Biochemist: The target is a PadR family transcriptional regulator from Micrococcaceae.

Target sequence: MTEEPTILGTQEAIDTDVGEFPQVWQRAVLPLRLLTELGKGPNYGYAVAASMVGHGFSRVKGATLYPALSKLELDGFLSTSWEDGQGGPGRKVYQLTEQGREELQRLEHAWSAFHVQVTGR

Starting binder sequence: SDEEKLEELKKRLKRILKKLEEIKKALKEGEDVRELKKEVKEVEKKAEDVDDDLRTMKKRLANAPDSLKKLIKEVEQFIEYVWDKIVELRRALQ

Structural biologist: Every structure and binding outcome here is a computational prediction, and none comes from an assay.

Biochemist: Does the L54F+Q77W variant weaken or strengthen the binder's association with the target?

Structural biologist: Neither, as predicted. In the binder's second helix, Phe54 packs against target Tyr46, which Leu54 only grazes. In the third, Trp77 keeps Gln77's contact with target Arg91 and adds the target's Glu83, Asp84, Gly85 and Gly90. However, binder Asp51 loses its hydrogen bond to Tyr46, and binder Glu80 its salt bridge to Arg91, perhaps offsetting the packing. The starting design remains the incumbent.

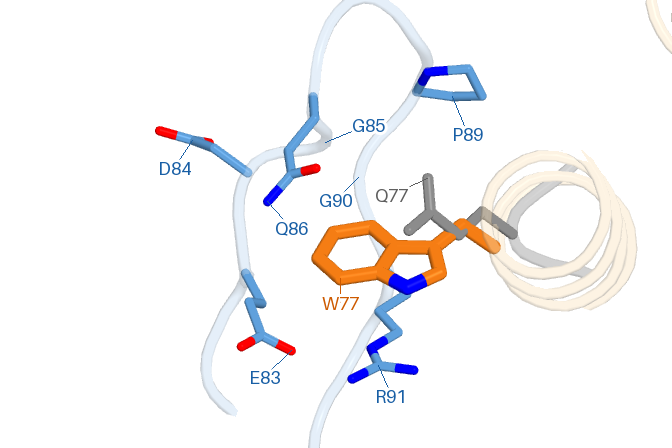
Q77W, with the old side chain in gray, the new one in orange, and target residues including Glu83, Asp84, Gly85, Gly90 and Arg91 in blue. Here and below, any dashes link polar atoms that lie close in one sampled model; a bond that most other predictions lack is treated as absent in the text.

Biochemist: Does F78Q make the binder bind better?

Structural biologist: No, predicted binding stays about the same. The binder's Phe78, in the third helix, rests on Pro89 in a target loop, while glutamine hardly reaches it. That ring contact appears dispensable.

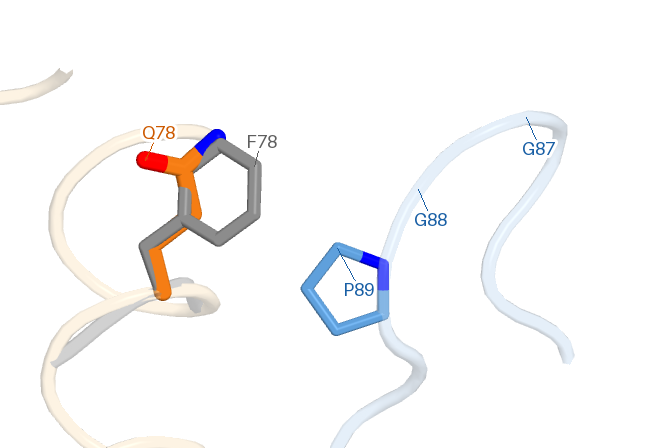
F78Q beside target Gly87, Gly88 and Pro89.

Biochemist: Up, down or flat after E80F?

Structural biologist: Sharply down in the prediction. Binder Glu80, in the third helix, packs against target Tyr46, hydrogen-bonds to its backbone and forms a salt bridge with target Arg91. Phenylalanine can make neither polar interaction, a likely cause, but the variant has no reliable pose, so its contacts are unknown.

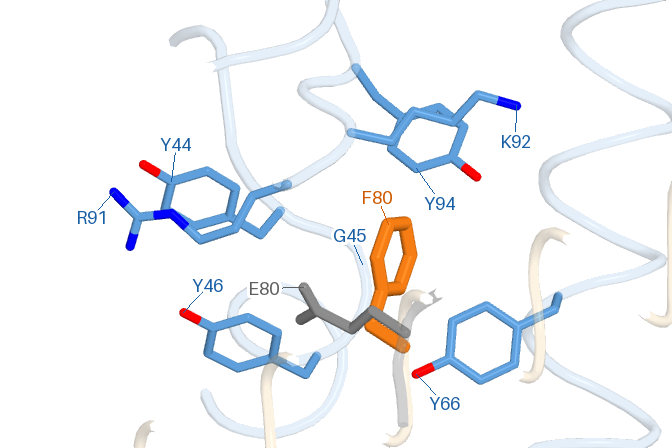
E80F among target Tyr44, Gly45, Tyr46, Tyr66 and Arg91.

Biochemist: What is your best estimate for E48D+F78W?

Structural biologist: It strengthens binding, by this estimate, and becomes the incumbent. Asp48, in the binder's second helix, retains the glutamate's packing on target Lys61 and hydrogen bonds to the backbone of target Gly62 and Ala63. Trp78 rests on target Pro89, as phenylalanine does. Nearby, binder Glu74 gains contact with target Gly87, and binder Gln77 with Pro89 and the backbone of target Gly90. A closer fit along that loop may help, but neither mutation can be credited alone.

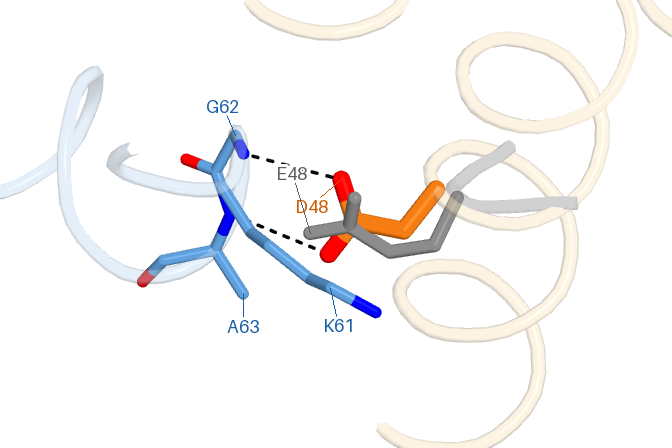
E48D beside target Lys61, Gly62 and Ala63.

Biochemist: Does E44Q weaken or strengthen the association?

Structural biologist: It is predicted to do neither. Either side chain at this spot in the binder's second helix just brushes target Ala63, so the charge probably matters little. A new hydrogen bond from binder Arg91 to the backbone of target Ser70 brings no clear benefit.

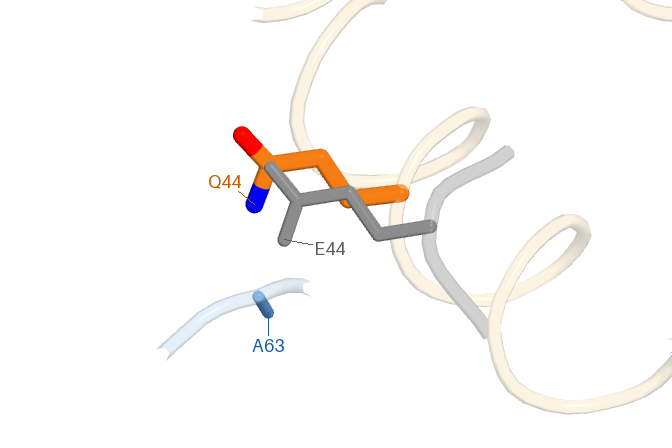
E44Q near target Ala63.

Biochemist: Does W83P+D84E improve binding?

Structural biologist: No, modelled binding is about level. Trp83, in the binder's third helix, covers target Gly62, Ala63 and Tyr66, whereas proline touches only Tyr66. Binder Glu84 keeps the aspartate's salt bridge to target Lys92, packs against target Tyr66 and Trp82, and hydrogen-bonds to target Tyr94. The longer acid may compensate for the lost ring, though the pose also shifts, complicating the comparison.

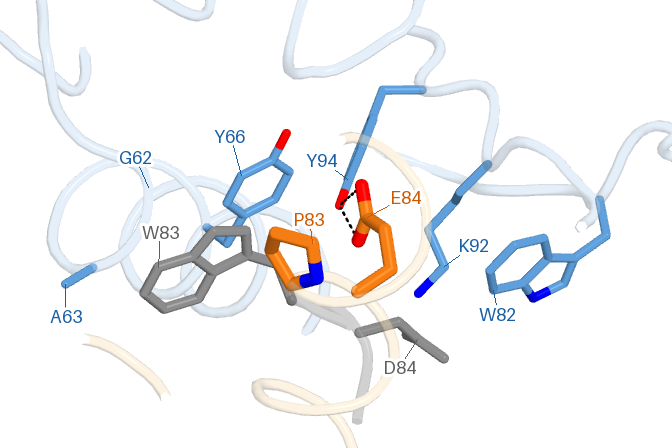
W83P+D84E with target Gly62, Ala63, Tyr66, Trp82, Lys92 and Tyr94.

Biochemist: Which way does binding go after R55Q+W83N?

Structural biologist: The prediction is flat. Arg55, in the binder's second helix, lies against the similarly charged target Arg59. Glutamine keeps that packing without the repulsion and hydrogen-bonds to target Tyr46. Binder Asn83 retains target Tyr66 but gives up Gly62 and Ala63. The effects may cancel, or both may be small.

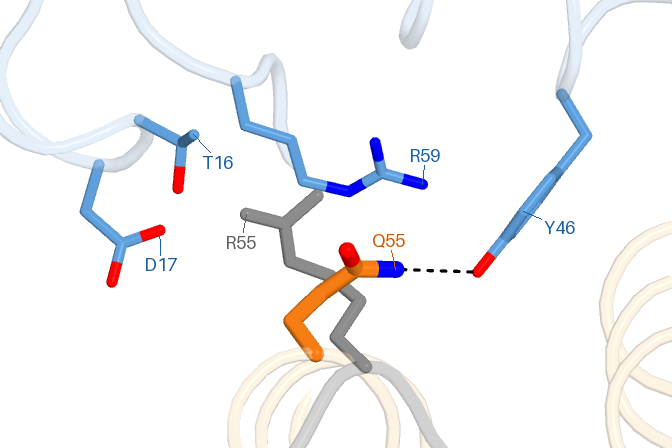
R55Q near target Asp17, Tyr46 and Arg59.

Biochemist: Would you estimate that E80D strengthens, weakens or preserves binding?

Structural biologist: Strengthens, by this estimate. Binder Asp80 keeps the hydrogen bond to the target's Tyr46 backbone and the salt bridge to target Arg91. It gives up packing on target Tyr44 but adds a hydrogen bond to target Tyr66. The shorter acid seems to suit this polar site better, even though some contacts elsewhere disappear, including binder Glu74's with target Gly87. The incumbent now carries E48D+F78W+E80D.

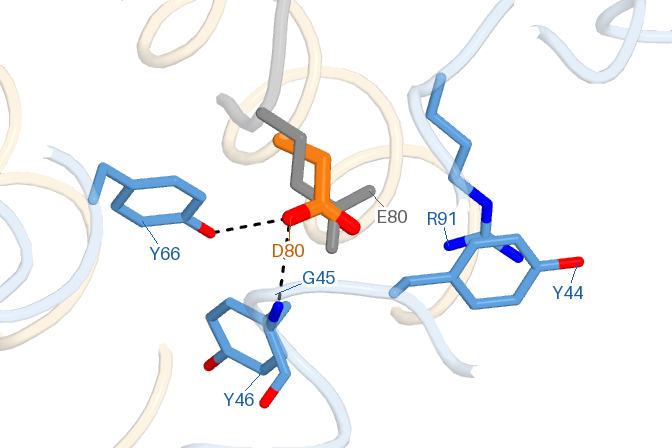
E80D among target Tyr44, Gly45, Tyr46, Tyr66 and Arg91.

Biochemist: Is the association weaker or stronger with E74I?

Structural biologist: Neither, according to the prediction. Glu74, in the binder's third helix, now has no consistent partner. Isoleucine reaches target Gly87, but a loop glycine offers little surface to bury, which may be why nothing is gained.

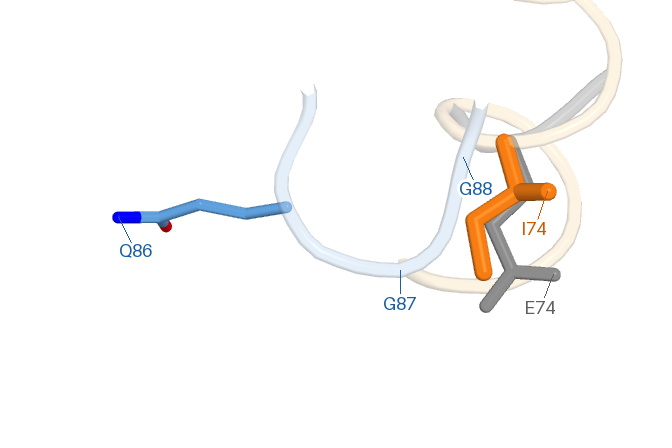
E74I beside target Gln86, Gly87 and Gly88.

Biochemist: Does L54H+W83F make it bind better?

Structural biologist: No, computed binding holds about steady. Binder His54 packs against target Tyr46 and hydrogen-bonds to it, while binder Asp51 loses both of those interactions, so Tyr46 effectively changes partners. Binder Phe83 keeps target Gly62 and Tyr66 but loses Ala63, which binder Glu44 picks up.

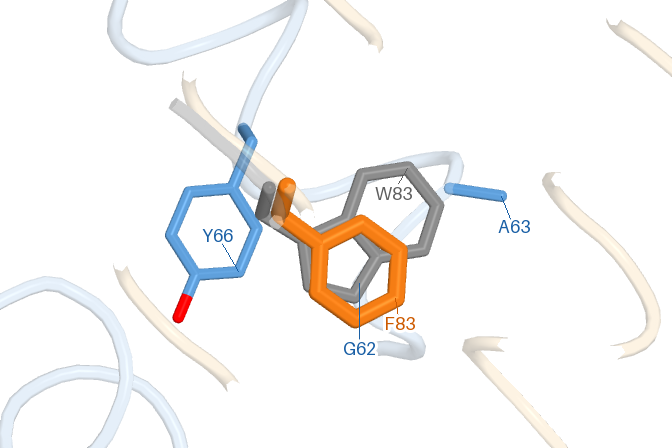
W83F against target Gly62, Ala63 and Tyr66.

Biochemist: Up, down or flat after W83V?

Structural biologist: Far down, as modelled. Binder Val83 still touches target Gly62 and Tyr66 but loses Ala63, and binder Asp48 loses its hold on the target's Lys61, Gly62 and Ala63. That second loss may be the costly one. Reduced size alone is a poor explanation, since proline and asparagine are tolerated at 83, albeit with partner mutations and on the previous incumbent.

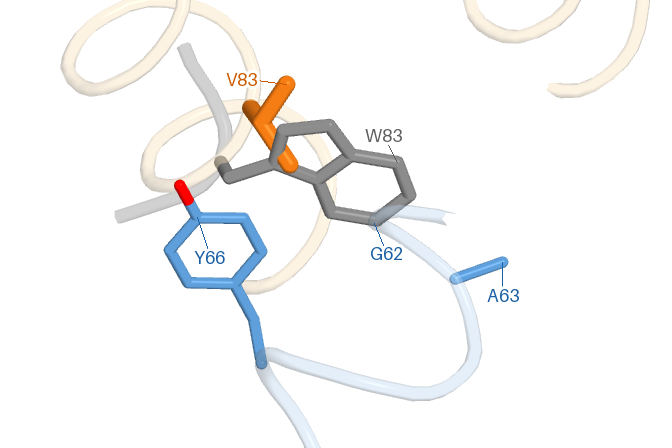
W83V against target Gly62, Ala63 and Tyr66.

Biochemist: What is your estimate for L54P?

Structural biologist: It weakens binding, by this estimate. Where binder Leu54 skims target Tyr46, proline meets the target's Ala50, Val53 and Arg59. Binder Asp51 loses Tyr46, and binder Asp52 its salt bridge to target Lys61. Proline lacks a backbone NH and may distort the second helix, which would fit the tolerance for phenylalanine and histidine here in paired variants.

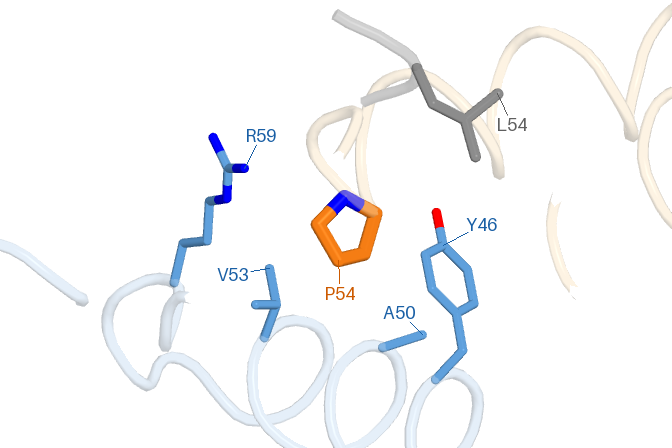
L54P, with the old binder overlaid on the new pose, near target Tyr46, Ala50, Val53 and Arg59.

Biochemist: Does R55E+R60K weaken or strengthen the association?

Structural biologist: Neither, the prediction says. Binder Glu55 turns the repulsion with target Arg59 into a salt bridge and hydrogen-bonds to target Tyr46. But the bridges from binder Arg55 and Lys59 to target Asp17 go, as does binder Asp51's hold on Tyr46, so this looks like an even trade. Binder position 60, also in the second helix, has no lasting contact with either side chain.

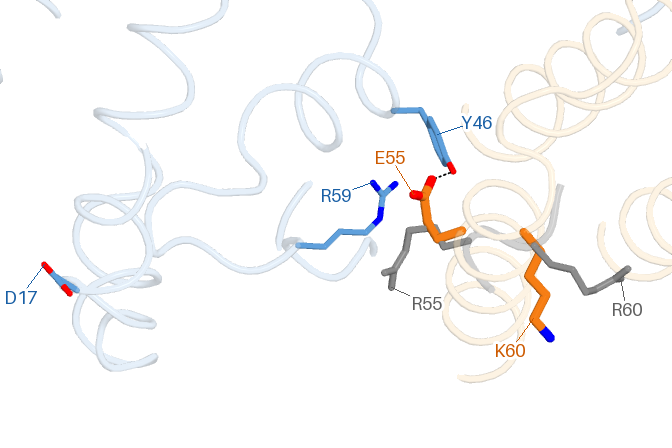
R55E+R60K, shown with target Asp17, Tyr46 and Arg59.

Biochemist: Does R91H give better binding?

Structural biologist: No, predicted binding is much the same. The binder's Arg91, near the end of the third helix, leans on target Leu74. Histidine exchanges that for a hydrogen bond to target Ser70, apparently of similar worth.

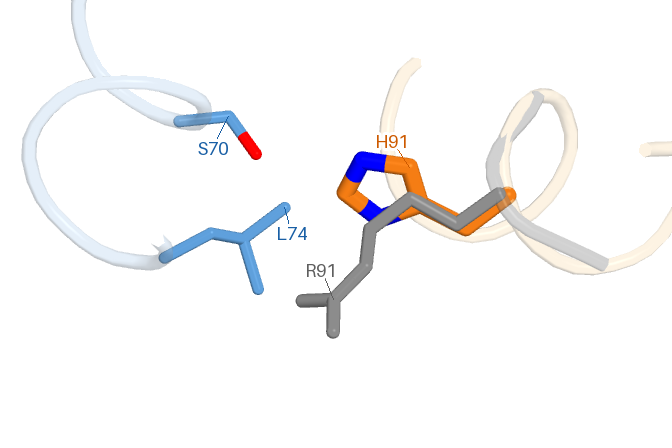
R91H near target Ser70 and Leu74.

Biochemist: And after R91F, up, down or flat?

Structural biologist: Flat, as computed. Phenylalanine might seem a natural partner for target Leu74, but it makes no persistent target contact. Since losing that packing costs nothing evident, binder position 91 probably contributes little.

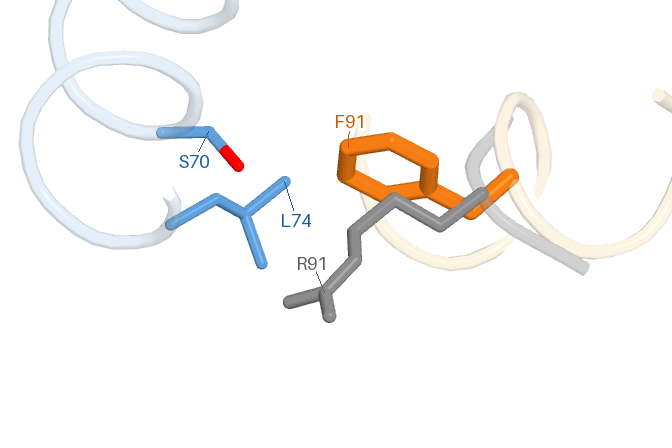
R91F near target Ser70 and Leu74.

Biochemist: Would you expect V87F to strengthen, weaken or preserve binding?

Structural biologist: It weakens it greatly, by this estimate. Val87, in the binder's third helix, sits against Tyr66 and Pro67 on a target helix. Phenylalanine keeps Pro67 and reaches target Ser70 but loses Tyr66. Binder Asp48 also loses its hydrogen bond to target Ala63, and binder Asp51 its contact with target Tyr46. The ring is probably too bulky and unsettles the neighboring interface.

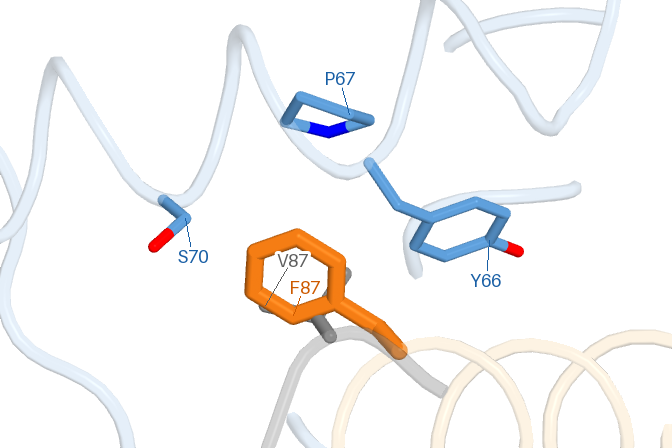
V87F against target Tyr66, Pro67 and Ser70.

Biochemist: Does R55E alone weaken or strengthen the association?

Structural biologist: It is predicted to do neither. Binder Glu55 hydrogen-bonds to target Tyr46 and packs against target Arg59, this time without a salt bridge. The bridges to target Asp17 and binder Asp51's hold on Tyr46 again disappear. Either charge seems acceptable here.

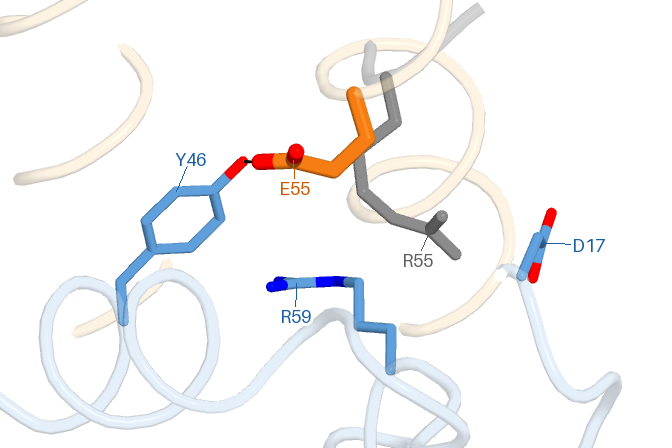
R55E near target Asp17, Tyr46 and Arg59.

Biochemist: Does the binder do better with R90T?

Structural biologist: No, modelled binding barely moves. Arg90, in the binder's third helix, touches target Pro67, and the shorter threonine has no regular partner. That contact seems peripheral.

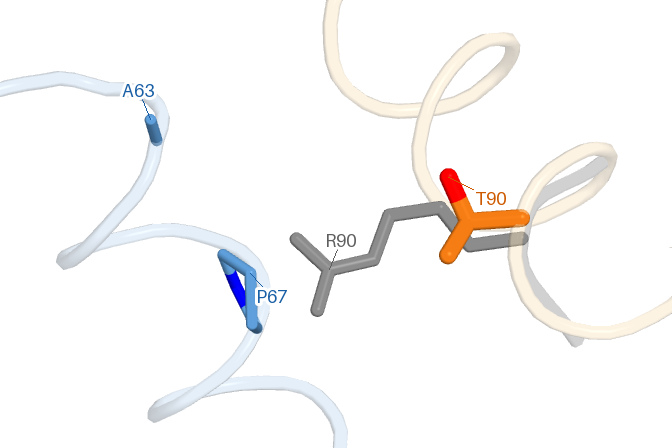
R90T near target Ala63 and Pro67.

Biochemist: Is binding up, down or flat after R55G+Y81L?

Structural biologist: Down, in the prediction. Binder Gly55 gives up target Asp17 and Arg59 and scarcely meets target Tyr46. In the binder's third helix, Leu81 keeps Tyr81's contact with target Pro89 but loses target Trp82. Binder Asp48's bond to target Ala63 and binder Asp51's hold on Tyr46 also go. Glycine may loosen the helix, or the lost aromatic packing may matter; the pair cannot separate these.

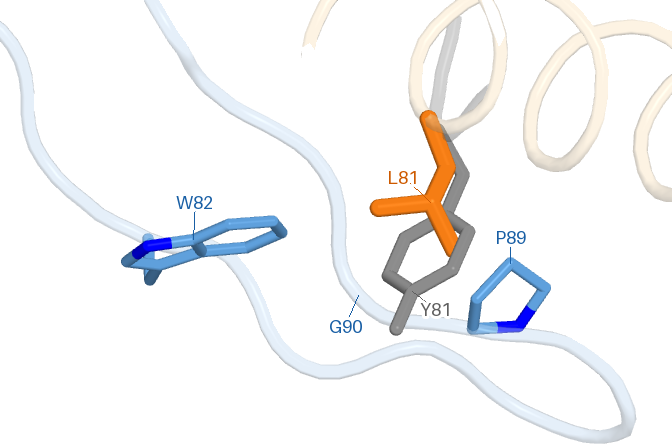
Y81L beside target Trp82, Pro89 and Gly90.

Biochemist: Which design is best overall?

Structural biologist: The one carrying E48D+F78W+E80D. It is predicted to bind better than the starting design, and its interface is modelled with confidence.

Final binder sequence: SDEEKLEELKKRLKRILKKLEEIKKALKEGEDVRELKKEVKEVEKKADDVDDDLRTMKKRLANAPDSLKKLIKEVEQWIDYVWDKIVELRRALQ

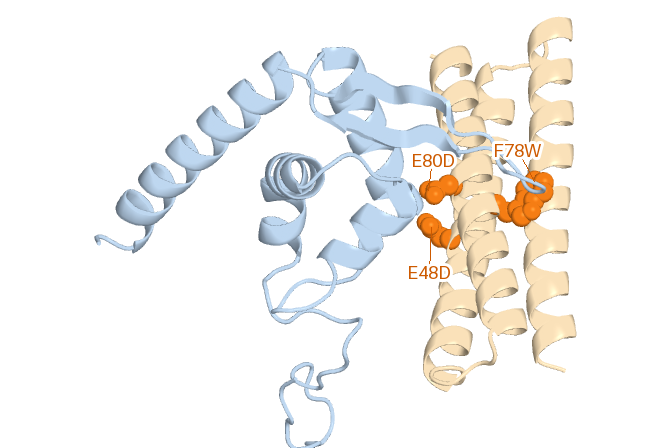
The final complex, with the target in pale blue, the binder in pale orange and the side chains that differ from the start as orange spheres.

Biochemist: So what does this target want from a binder?

Structural biologist: The predictions favor a short acid at binder position 80, engaging the target's Tyr46 backbone, Tyr66 and Arg91. They also favor an acid at 48 against the backbone of target Gly62 and Ala63; its bond to Ala63 is missing in several variants predicted to bind worse. Aspartate at 48 and tryptophan at 78, on target Pro89, are supported only as a pair.

Binder position 87 appears to need a compact hydrophobic side chain against target Tyr66 and Pro67. Trp83 is worth keeping over target Gly62, Ala63 and Tyr66, although some replacements pass in combination. The binder's Tyr81 on target Trp82 and an acid at 84 facing target Lys92 are also sensible to retain, though neither is tested alone.

The predictions argue against phenylalanine at binder positions 80 and 87, valine at 83, proline at 54, and R55G+Y81L together. Binder positions 44, 60, 74, 90 and 91 tolerate the replacements tried, as does 55 with glutamine or glutamate, and new contacts at those positions bring no clear predicted gain.